Designing a nanobody against a DUF1878 protein

The target was a DUF1878 domain-containing protein from Bacilli, and the sequence used may represent just one domain of it.

Target sequence: MLRLKSEELITLLYHLSIMRKPFKKGIKKKHSKAEVKDFVATYQSILDKLEEVDQEAELHEINLENDEIELLRSFLPWYIGELEAEINEEQQQGLDILKTINHMLLIPA

The binder was a nanobody of 115 residues, numbered here sequentially along the chain rather than by an antibody scheme.

Starting design: QVQLQESGGGLVQAGGSLRLSCAASGSVSGYTLMTWYRQAPGKQREWVATMTRKGLEFYASSVEGRFTLSRDNAKNTVYLQMNSLKPEDTAVYYCNLFTEESNYWGQGTQVTVSS

Structure prediction before any mutation:
């Protein structure tokens, strides 16, 4: 169970949205057509769940399946590293939020 | 190519109201996220509010209950109604529009709230 405040949810939704096409392009280089289809569906399921929340809640509960958790555990450390390598510091607040979410995913379900 | 223009900023006394507009020009076929940020001098840019493509609205805790998003699709404009303004709301307010592949920023509009 991933529990996100609204800013954390929006930050994750934003970054996953902008990386949707780059993610697909990257996995196509390493995986079969069937595997790519499964990864793309998993990625999209995460995006859909982030938009299926009660906007009135103070804390959003996101029920991720095991394959969705594993996808995020692989994606976020890599993406955080990419953001840290950028010169533009405008995303520093979003970077700290992504690190917080990544720590949440390390806690056993 | 989309260009964003914020307007509606200005000087207002505490307790007052302002309505910010973010008008998009050019070909806008839809957006995934429409977000307002603000930045006070010497501080990091702060998230204020987001409207998603499905129409969900999210607000920072510091503005919830005081600020309201709305949209006029015919004018390609998103609004931020700011009520019960506090000196702490003083900042340059930026709108951000994310479409399927492109991320657009406005140049900002100054809001100054005097005590």
């Amino acid at each position: 169970m991933l529990r996100l405040k609204s800013e954390e949810l929006i930050t994750l939704l934003y970054h996953l949205s902008i990386m949707r096409k780059p993610f697909k392009k990257g996995i196509k280089k390493k995986h079969s057509k069937a595997e790519v289809k499964d990864f793309v569906a998993t990625y999209q399921s995460i995006l859909d769940k982030l938009e299926e929340v009660d906007q009135e809640a103070e804390l959003h509960e996101i029920n991720l399946e095991n394959d969705e958790i594993e996808l995020l555990r692989s994606f976020l450390p890599w993406y955080i590293g990419e953001l840290e390598a950028e010169i533009n510091e405008e995303q520093q607040q979003g970077l700290d939020i992504l690190k917080t979410i990544n720590h949440m995913l390390l806690i056993p379900a | 190519q989309v260009q964003l223009q914020e307007s509606g900023g200005g000087l207002v006394q505490a307790g007052g109201s302002l309505r910010l507009s973010c008008a998009a020009s050019g070909s806008v076929s839809g957006y995934t996220l429409m977000t307002w940020y603000r930045q006070a001098p010497g501080k990091q840019r702060e998230w204020v509010a987001t409207m998603t493509r499905k129409g969900l609205e999210f607000y920072a805790s510091s503005v919830e209950g005081r600020f309201t998003l709305s949209r006029d699709n015919a004018k390609n404009t998103v609004y931020l109604q700011m009520n019960s303004l506090k000196p702490e709301d003083t900042a340059v307010y930026y709108c951000n529009l994310f479409t399927e592949e492109s991320n657009y920023w406005g140049q900002g509009t100054q809001v100054t709230v005097s005590s």

The site was largely helical. One stretch of the target, from S6 to P22, offered the greasy side chains of L9, I10, L13, Y14 and I18, followed by the positive R20 and K21. Another held the acidic D48 and E51 and ran into a loop containing V53 and Q55, with H60 on a strand beyond. All structures and effects described here were computed, and none was confirmed by experiment.

The first step swapped L to E at position 33 in CDR1, T to R at position 50 in CDR2 and N to Y at position 103 in CDR3. L33 had rested against the target's L13 and Y14, T50 had touched its I10, and N103 had hydrogen-bonded to its Y14. The trio was strongly disfavored by the calculation, which found no reliable binding arrangement. Placing charges against a greasy surface was probably costly, though no single swap could be blamed.

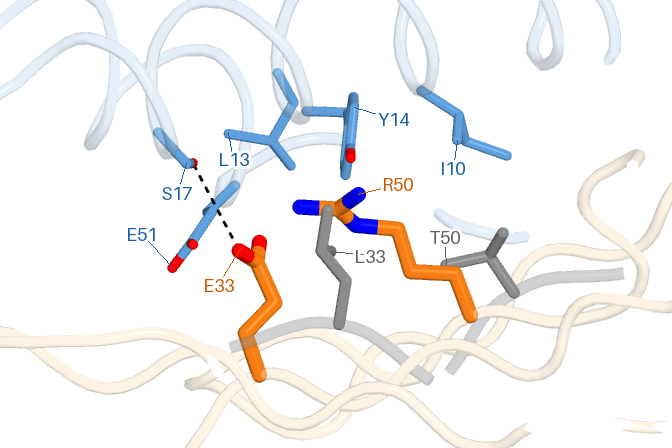
L to E at position 33 and T to R at position 50 near the target's I10, L13 and Y14, with old side chains gray, new ones orange and target residues blue. Only one of the repeated predictions is pictured each time, with dashes for its possible hydrogen bonds; some don't hold up in repeat predictions, and the text doesn't count them.

Next came E to D at position 101 and N to M at position 103, in CDR3, where the old residues made a salt bridge to the target's K21 and a hydrogen bond to its Y14. The score was about level, and the starting design stayed. D101 and M103 still touched those partners but lost the polar bonds, suggesting that neither bond was essential.

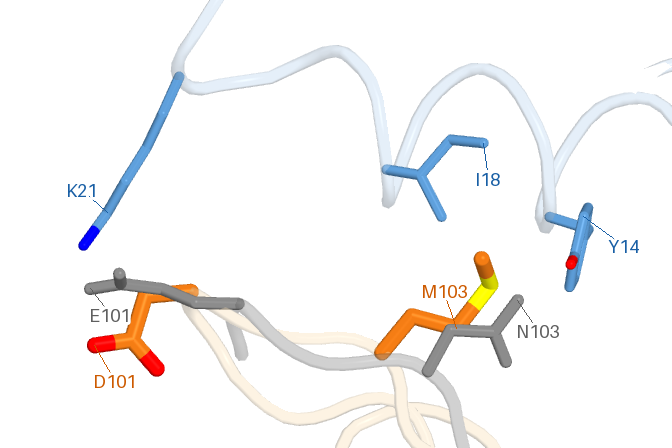
E to D at position 101 and N to M at position 103, with the target's Y14, I18 and K21.

In CDR2, F to W at position 58 altered a ring nestled among the target's L9, I10, V53, Q55 and H60. This was expected to reduce affinity sharply. The complex could not be modelled with confidence, perhaps because tryptophan was too large for the space.

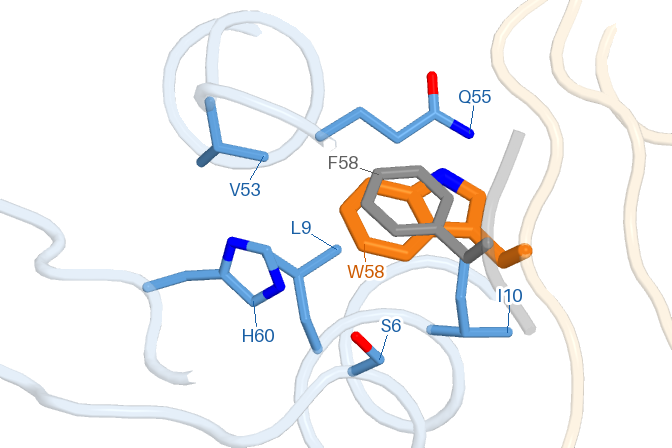
F to W at position 58, among the target's L9, I10, V53, Q55 and H60.

The swap of L to F at position 56 replaced a CDR2 leucine lying against the target's E51. It was inferior by the score. The ring leaned on the target's Q55 instead, and the binder's K54 also lost touch with E51, so the new shape may have unsettled the loop.

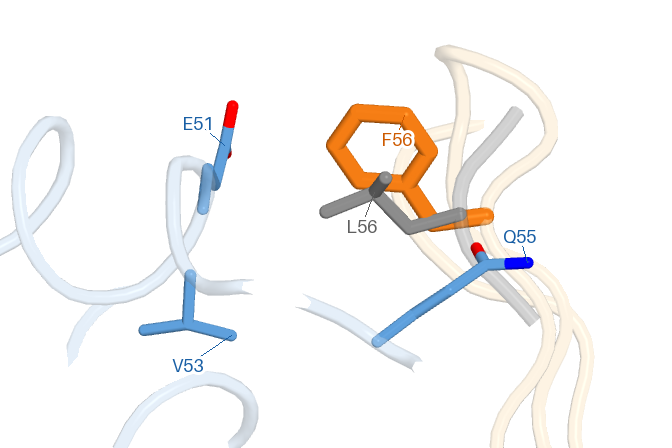
L to F at position 56, beside the target's E51, V53 and Q55.

In CDR3, N to L at position 96 changed a residue that only grazed the target's Y14. The calculation disfavored it. The leucine hardly reached the target's Q93, but contacts shifted elsewhere: the binder's Y37 gained a hydrogen bond to Q93, while its W47 left the target's I10 and its E101 lost the salt bridge. The swap seemed to act indirectly, by altering how the nanobody sat.

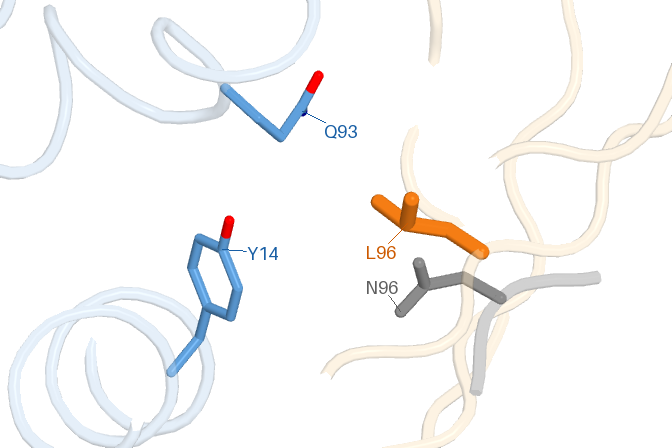
N to L at position 96, with the target's Y14 and Q93.

The following step paired T to H at position 50 with E to P at position 101, replacing residues that met the target's I10 and K21. The pair was far inferior by the score and gave no trustworthy complex. Histidine may have crowded I10, or proline may have distorted CDR3.

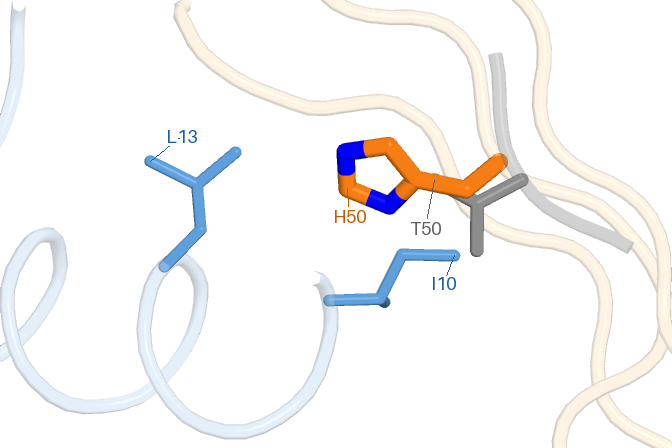
T to H at position 50, near the target's I10 and L13.

Then L to I at position 33 was combined with K to Y at position 54. The leucine had touched the target's L13 and Y14, and the CDR2 lysine its E51. Together they were expected to reduce affinity. I33 kept L13 but lost Y14, Y54 still touched E51, and the binder's E101 lost its salt bridge. Thinner packing or the removal of a positive charge from an acidic patch could have been responsible.

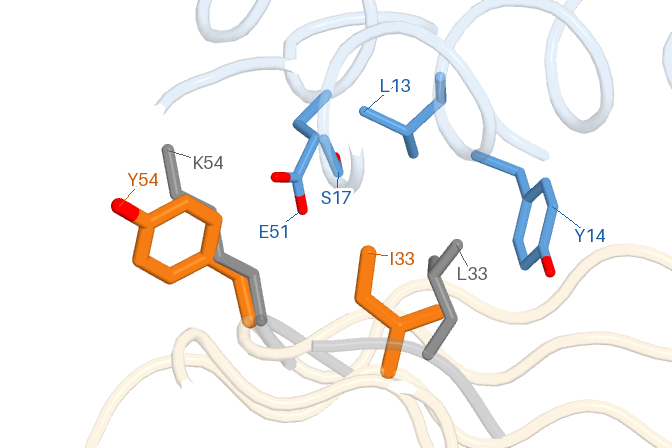
L to I at position 33 and K to Y at position 54, with the target's L13, Y14, S17 and E51.

The swap of R to K at position 53 concerned a CDR2 residue that just brushed the target's E51. The calculation was essentially indifferent, and the swap was not kept. Lysine had the same charge and equally little contact, which probably explained the tie.

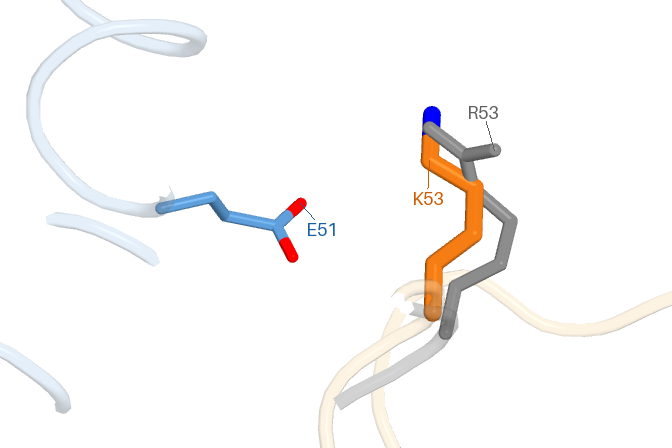
R to K at position 53, near the target's E51.

Next door, T to G at position 52 removed a side chain that hydrogen-bonded to the target's E51. A large reduction in affinity was expected, and no dependable pose emerged. Glycine has no hydroxyl to offer and may also have loosened CDR2.

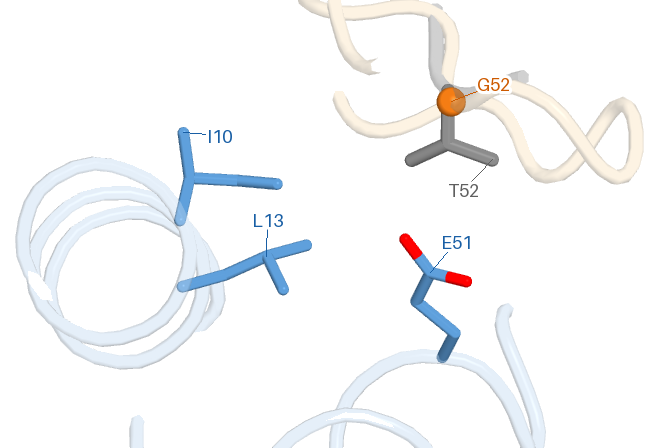
T to G at position 52, with the target's I10, L13 and E51.

The swap of T to W at position 50 was tried alone, on the threonine touching the target's I10. It was heavily disfavored by the calculation and left the binding arrangement uncertain. Arginine and histidine here had accompanied similar results, suggesting little room for a large side chain.

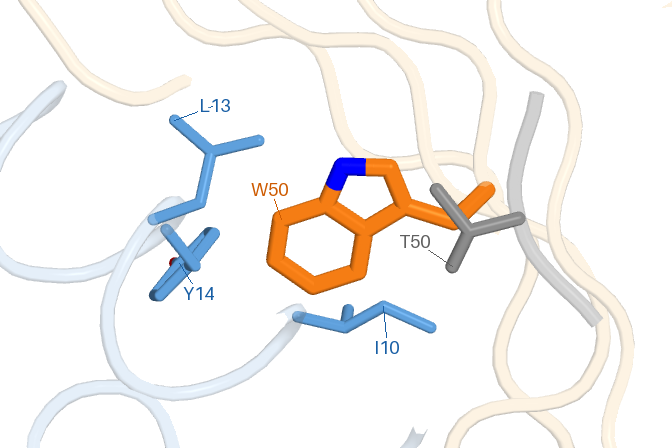
T to W at position 50, beside the target's I10, L13 and Y14.

Another step joined T to K at position 52 with F to M at position 58, replacing the hydrogen-bond partner of the target's E51 and the ring beside its I10 and V53. The result was inferior by the score. K52 made a salt bridge to E51, but the binder's K54 and L56 lost contact with that residue. M58 touched the target's S6, I10 and H60 while giving up L9, V53 and Q55. The new bridge apparently did not repay the lost packing.

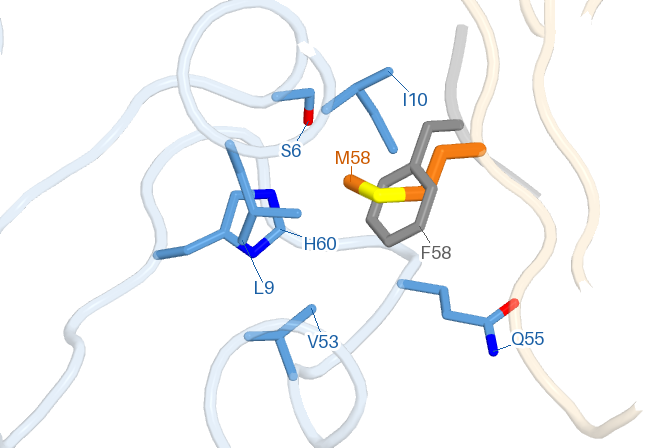
F to M at position 58, among the target's S6, L9, I10, V53, Q55 and H60.

With L to I at position 56, the leucine against the target's E51 was revisited. The calculation disfavored the swap. Like phenylalanine, isoleucine touched the target's Q55 instead, and the binder's K54 lost E51, while its F58 lost Q55. Leucine's particular shape seemed to matter more than greasiness alone.

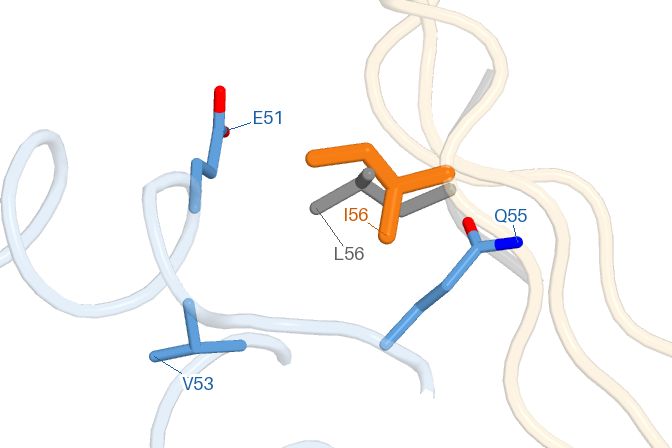
L to I at position 56, beside the target's E51, V53 and Q55.

The next step swapped T to W at position 52, K to N at position 54 and N to V at position 103. The first two old residues had engaged the target's E51, and the third its Y14. This set was expected to reduce affinity greatly, and no convincing complex formed. Losing the threonine was a plausible cause, since every design without it had fallen behind, but the effects could not be separated.

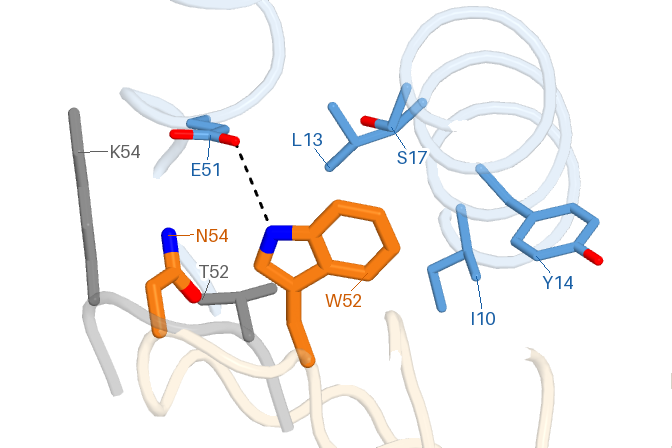
T to W at position 52 and K to N at position 54, with the target's L13, Y14 and E51.

In CDR2, E to I at position 57 changed a residue whose backbone hydrogen-bonded to the target's Q55. It was favored by the calculation and became the best design so far. The backbone bond remained and no new contact appeared, so the contacts did not explain the gain. Removing a negative charge near an acidic part of the target may have helped.

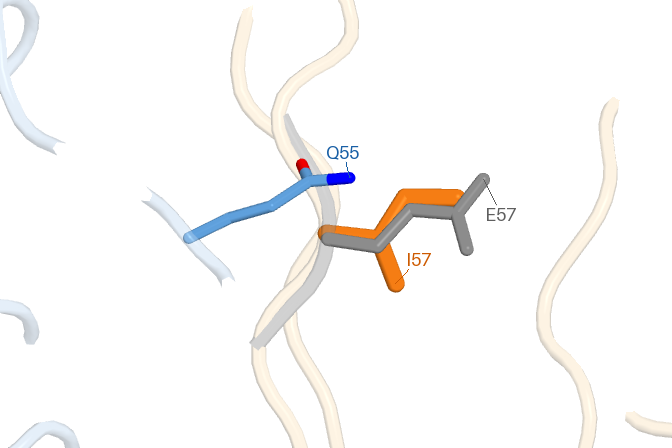
E to I at position 57, next to the target's Q55.

On that background came R to S at position 53, K to R at position 54 and, in CDR3, E to D at position 100. R53 had skimmed the target's E51, K54 had lain against it, and E100 had formed a salt bridge with the target's R20. The combination was expected to enhance affinity, and all three swaps were carried forward. R54 kept E51 and added a salt bridge to the target's D48, while S53 stayed peripheral and D100 made no stable contact. Arginine's broad charged tip was a likely contributor, though it was not tested alone.

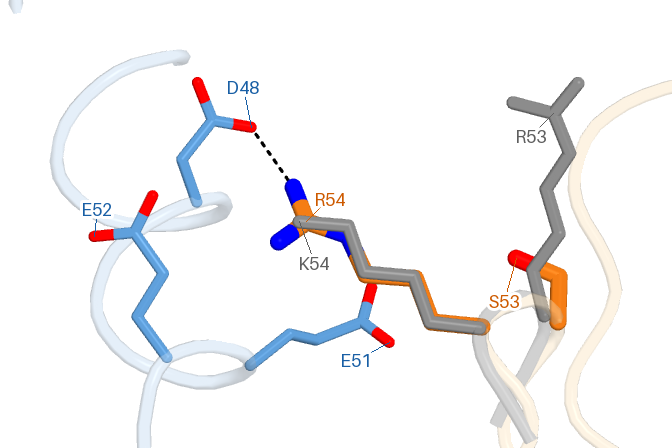
R to S at position 53 and K to R at position 54, with the target's D48, E51 and E52.

A further step swapped Y to D at position 31, Y to D at position 59 and F to Q at position 98. Y31 in CDR1 had hydrogen-bonded to the target's E51, Y59 in CDR2 had grazed its S6, and F98 in CDR3 had covered its S17 and I18. The design was far inferior by the score to the best design so far and had no reliable pose. Repulsion between the new D31 and the target's E51 was one possible cause.

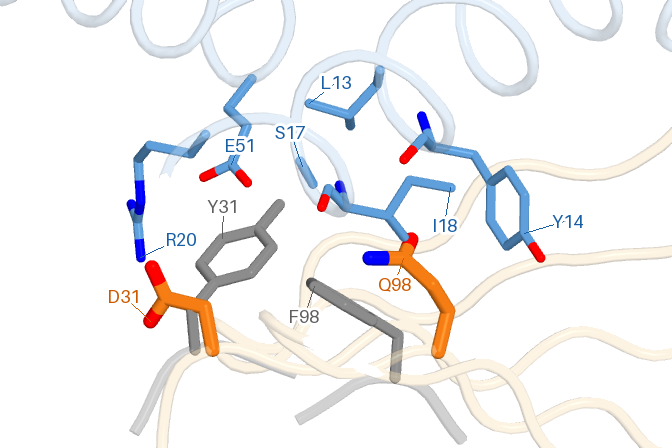
Y to D at position 31 and F to Q at position 98, with the target's S17, I18 and E51.

The swap of E to S at position 101 removed the glutamate paired with the target's K21. Expected affinity hardly moved, and the swap was not adopted. Serine scarcely reached K21, again suggesting that this salt bridge added little.

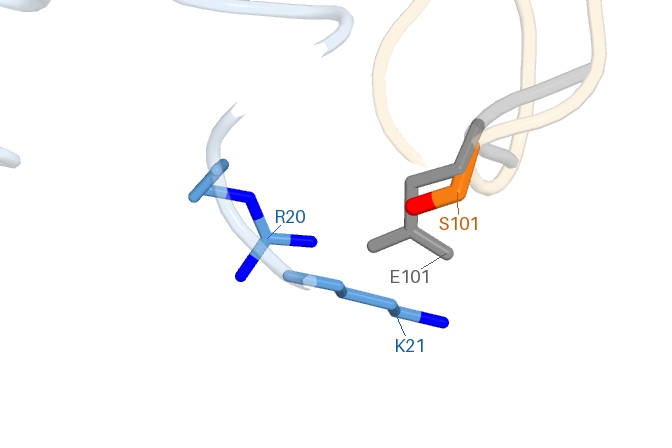
E to S at position 101, near the target's R20 and K21.

Then S to E at position 53, on the fringe of the target's E51, was paired with N to W at position 103, which had hydrogen-bonded to its Y14. The calculation disfavored them. W103 lay against the target's I18, E90 and Q91 instead of Y14, and E53 remained marginal. Leaving Y14, or adding negative charge near E51, may have outweighed the new packing.

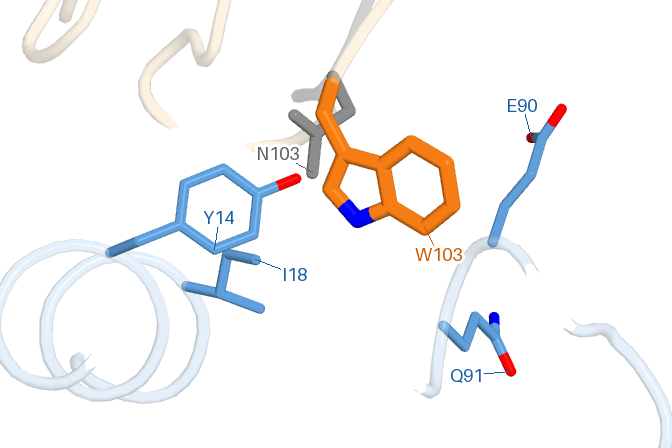
N to W at position 103, with the target's Y14, I18, E90 and Q91.

In CDR3, F to A at position 98 came with N to S at position 103, replacing the ring on the target's S17 and I18 and the hydrogen-bond partner of its Y14. The pair was superior by the score and was kept. Both new residues packed against Y14, and S103 preserved the hydrogen bond. The binder's T32 now reached the target's S17 and its D100 reached R20, although its E101 lost the salt bridge. The smaller side chains may together have let the nanobody settle closer.

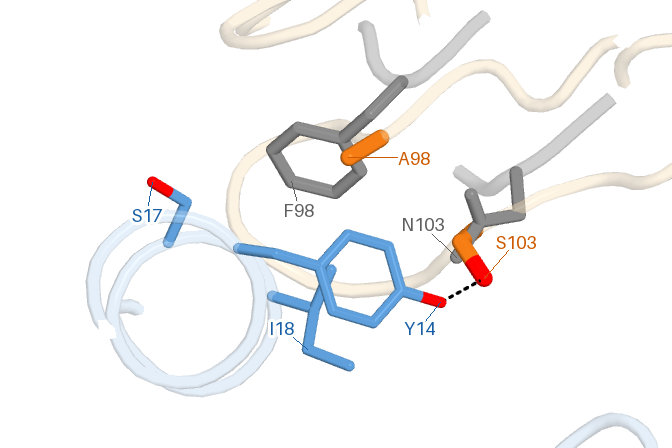
F to A at position 98 and N to S at position 103, with the target's Y14, S17 and I18.

That design was the best overall, far superior to the start by the score and with a confidently predicted interface. It carried six changes: S53, R54, I57, A98, D100 and S103.

Final design: QVQLQESGGGLVQAGGSLRLSCAASGSVSGYTLMTWYRQAPGKQREWVATMTSRGLIFYASSVEGRFTLSRDNAKNTVYLQMNSLKPEDTAVYYCNLATDESSYWGQGTQVTVSS

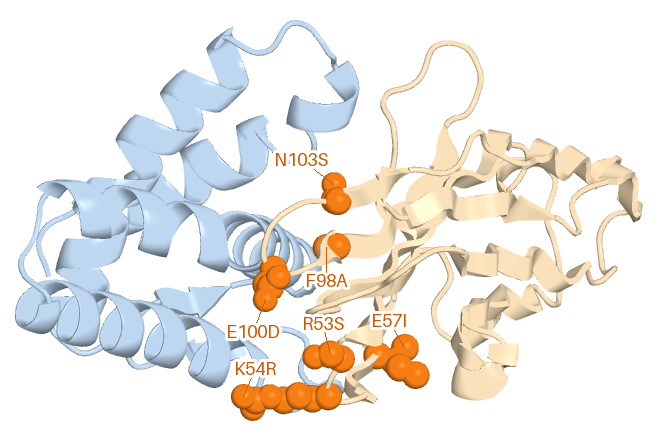
The whole final complex, with the target pale blue, the binder pale orange and side chains that differ from the start as orange spheres.

For this target, the predictions favored a closely fitted core: a small threonine at binder position 50 against the target's I10, phenylalanine at 58 beside its I10, V53 and H60, and leucine at 33 on its L13 and Y14. Facing the target's acidic D48 and E51, they favored a hydrogen-bonding threonine at 52, arginine at 54 and leucine at 56. Isoleucine was preferred to glutamate at 57, where the backbone held the target's Q55.

In CDR3, the predictions favored asparagine at 96 and a small pair at 98 and 103 against the target's Y14. The binder's D100 ended up bridging the target's R20 and K21, though its own contribution was never isolated, and position 101 tolerated aspartate or serine. The changes the predictions argued against were bulky side chains at 50, tryptophan at 58, replacing T52 or L56 and, less certainly, adding charges against the greasy helix or acidic residues near the target's E51.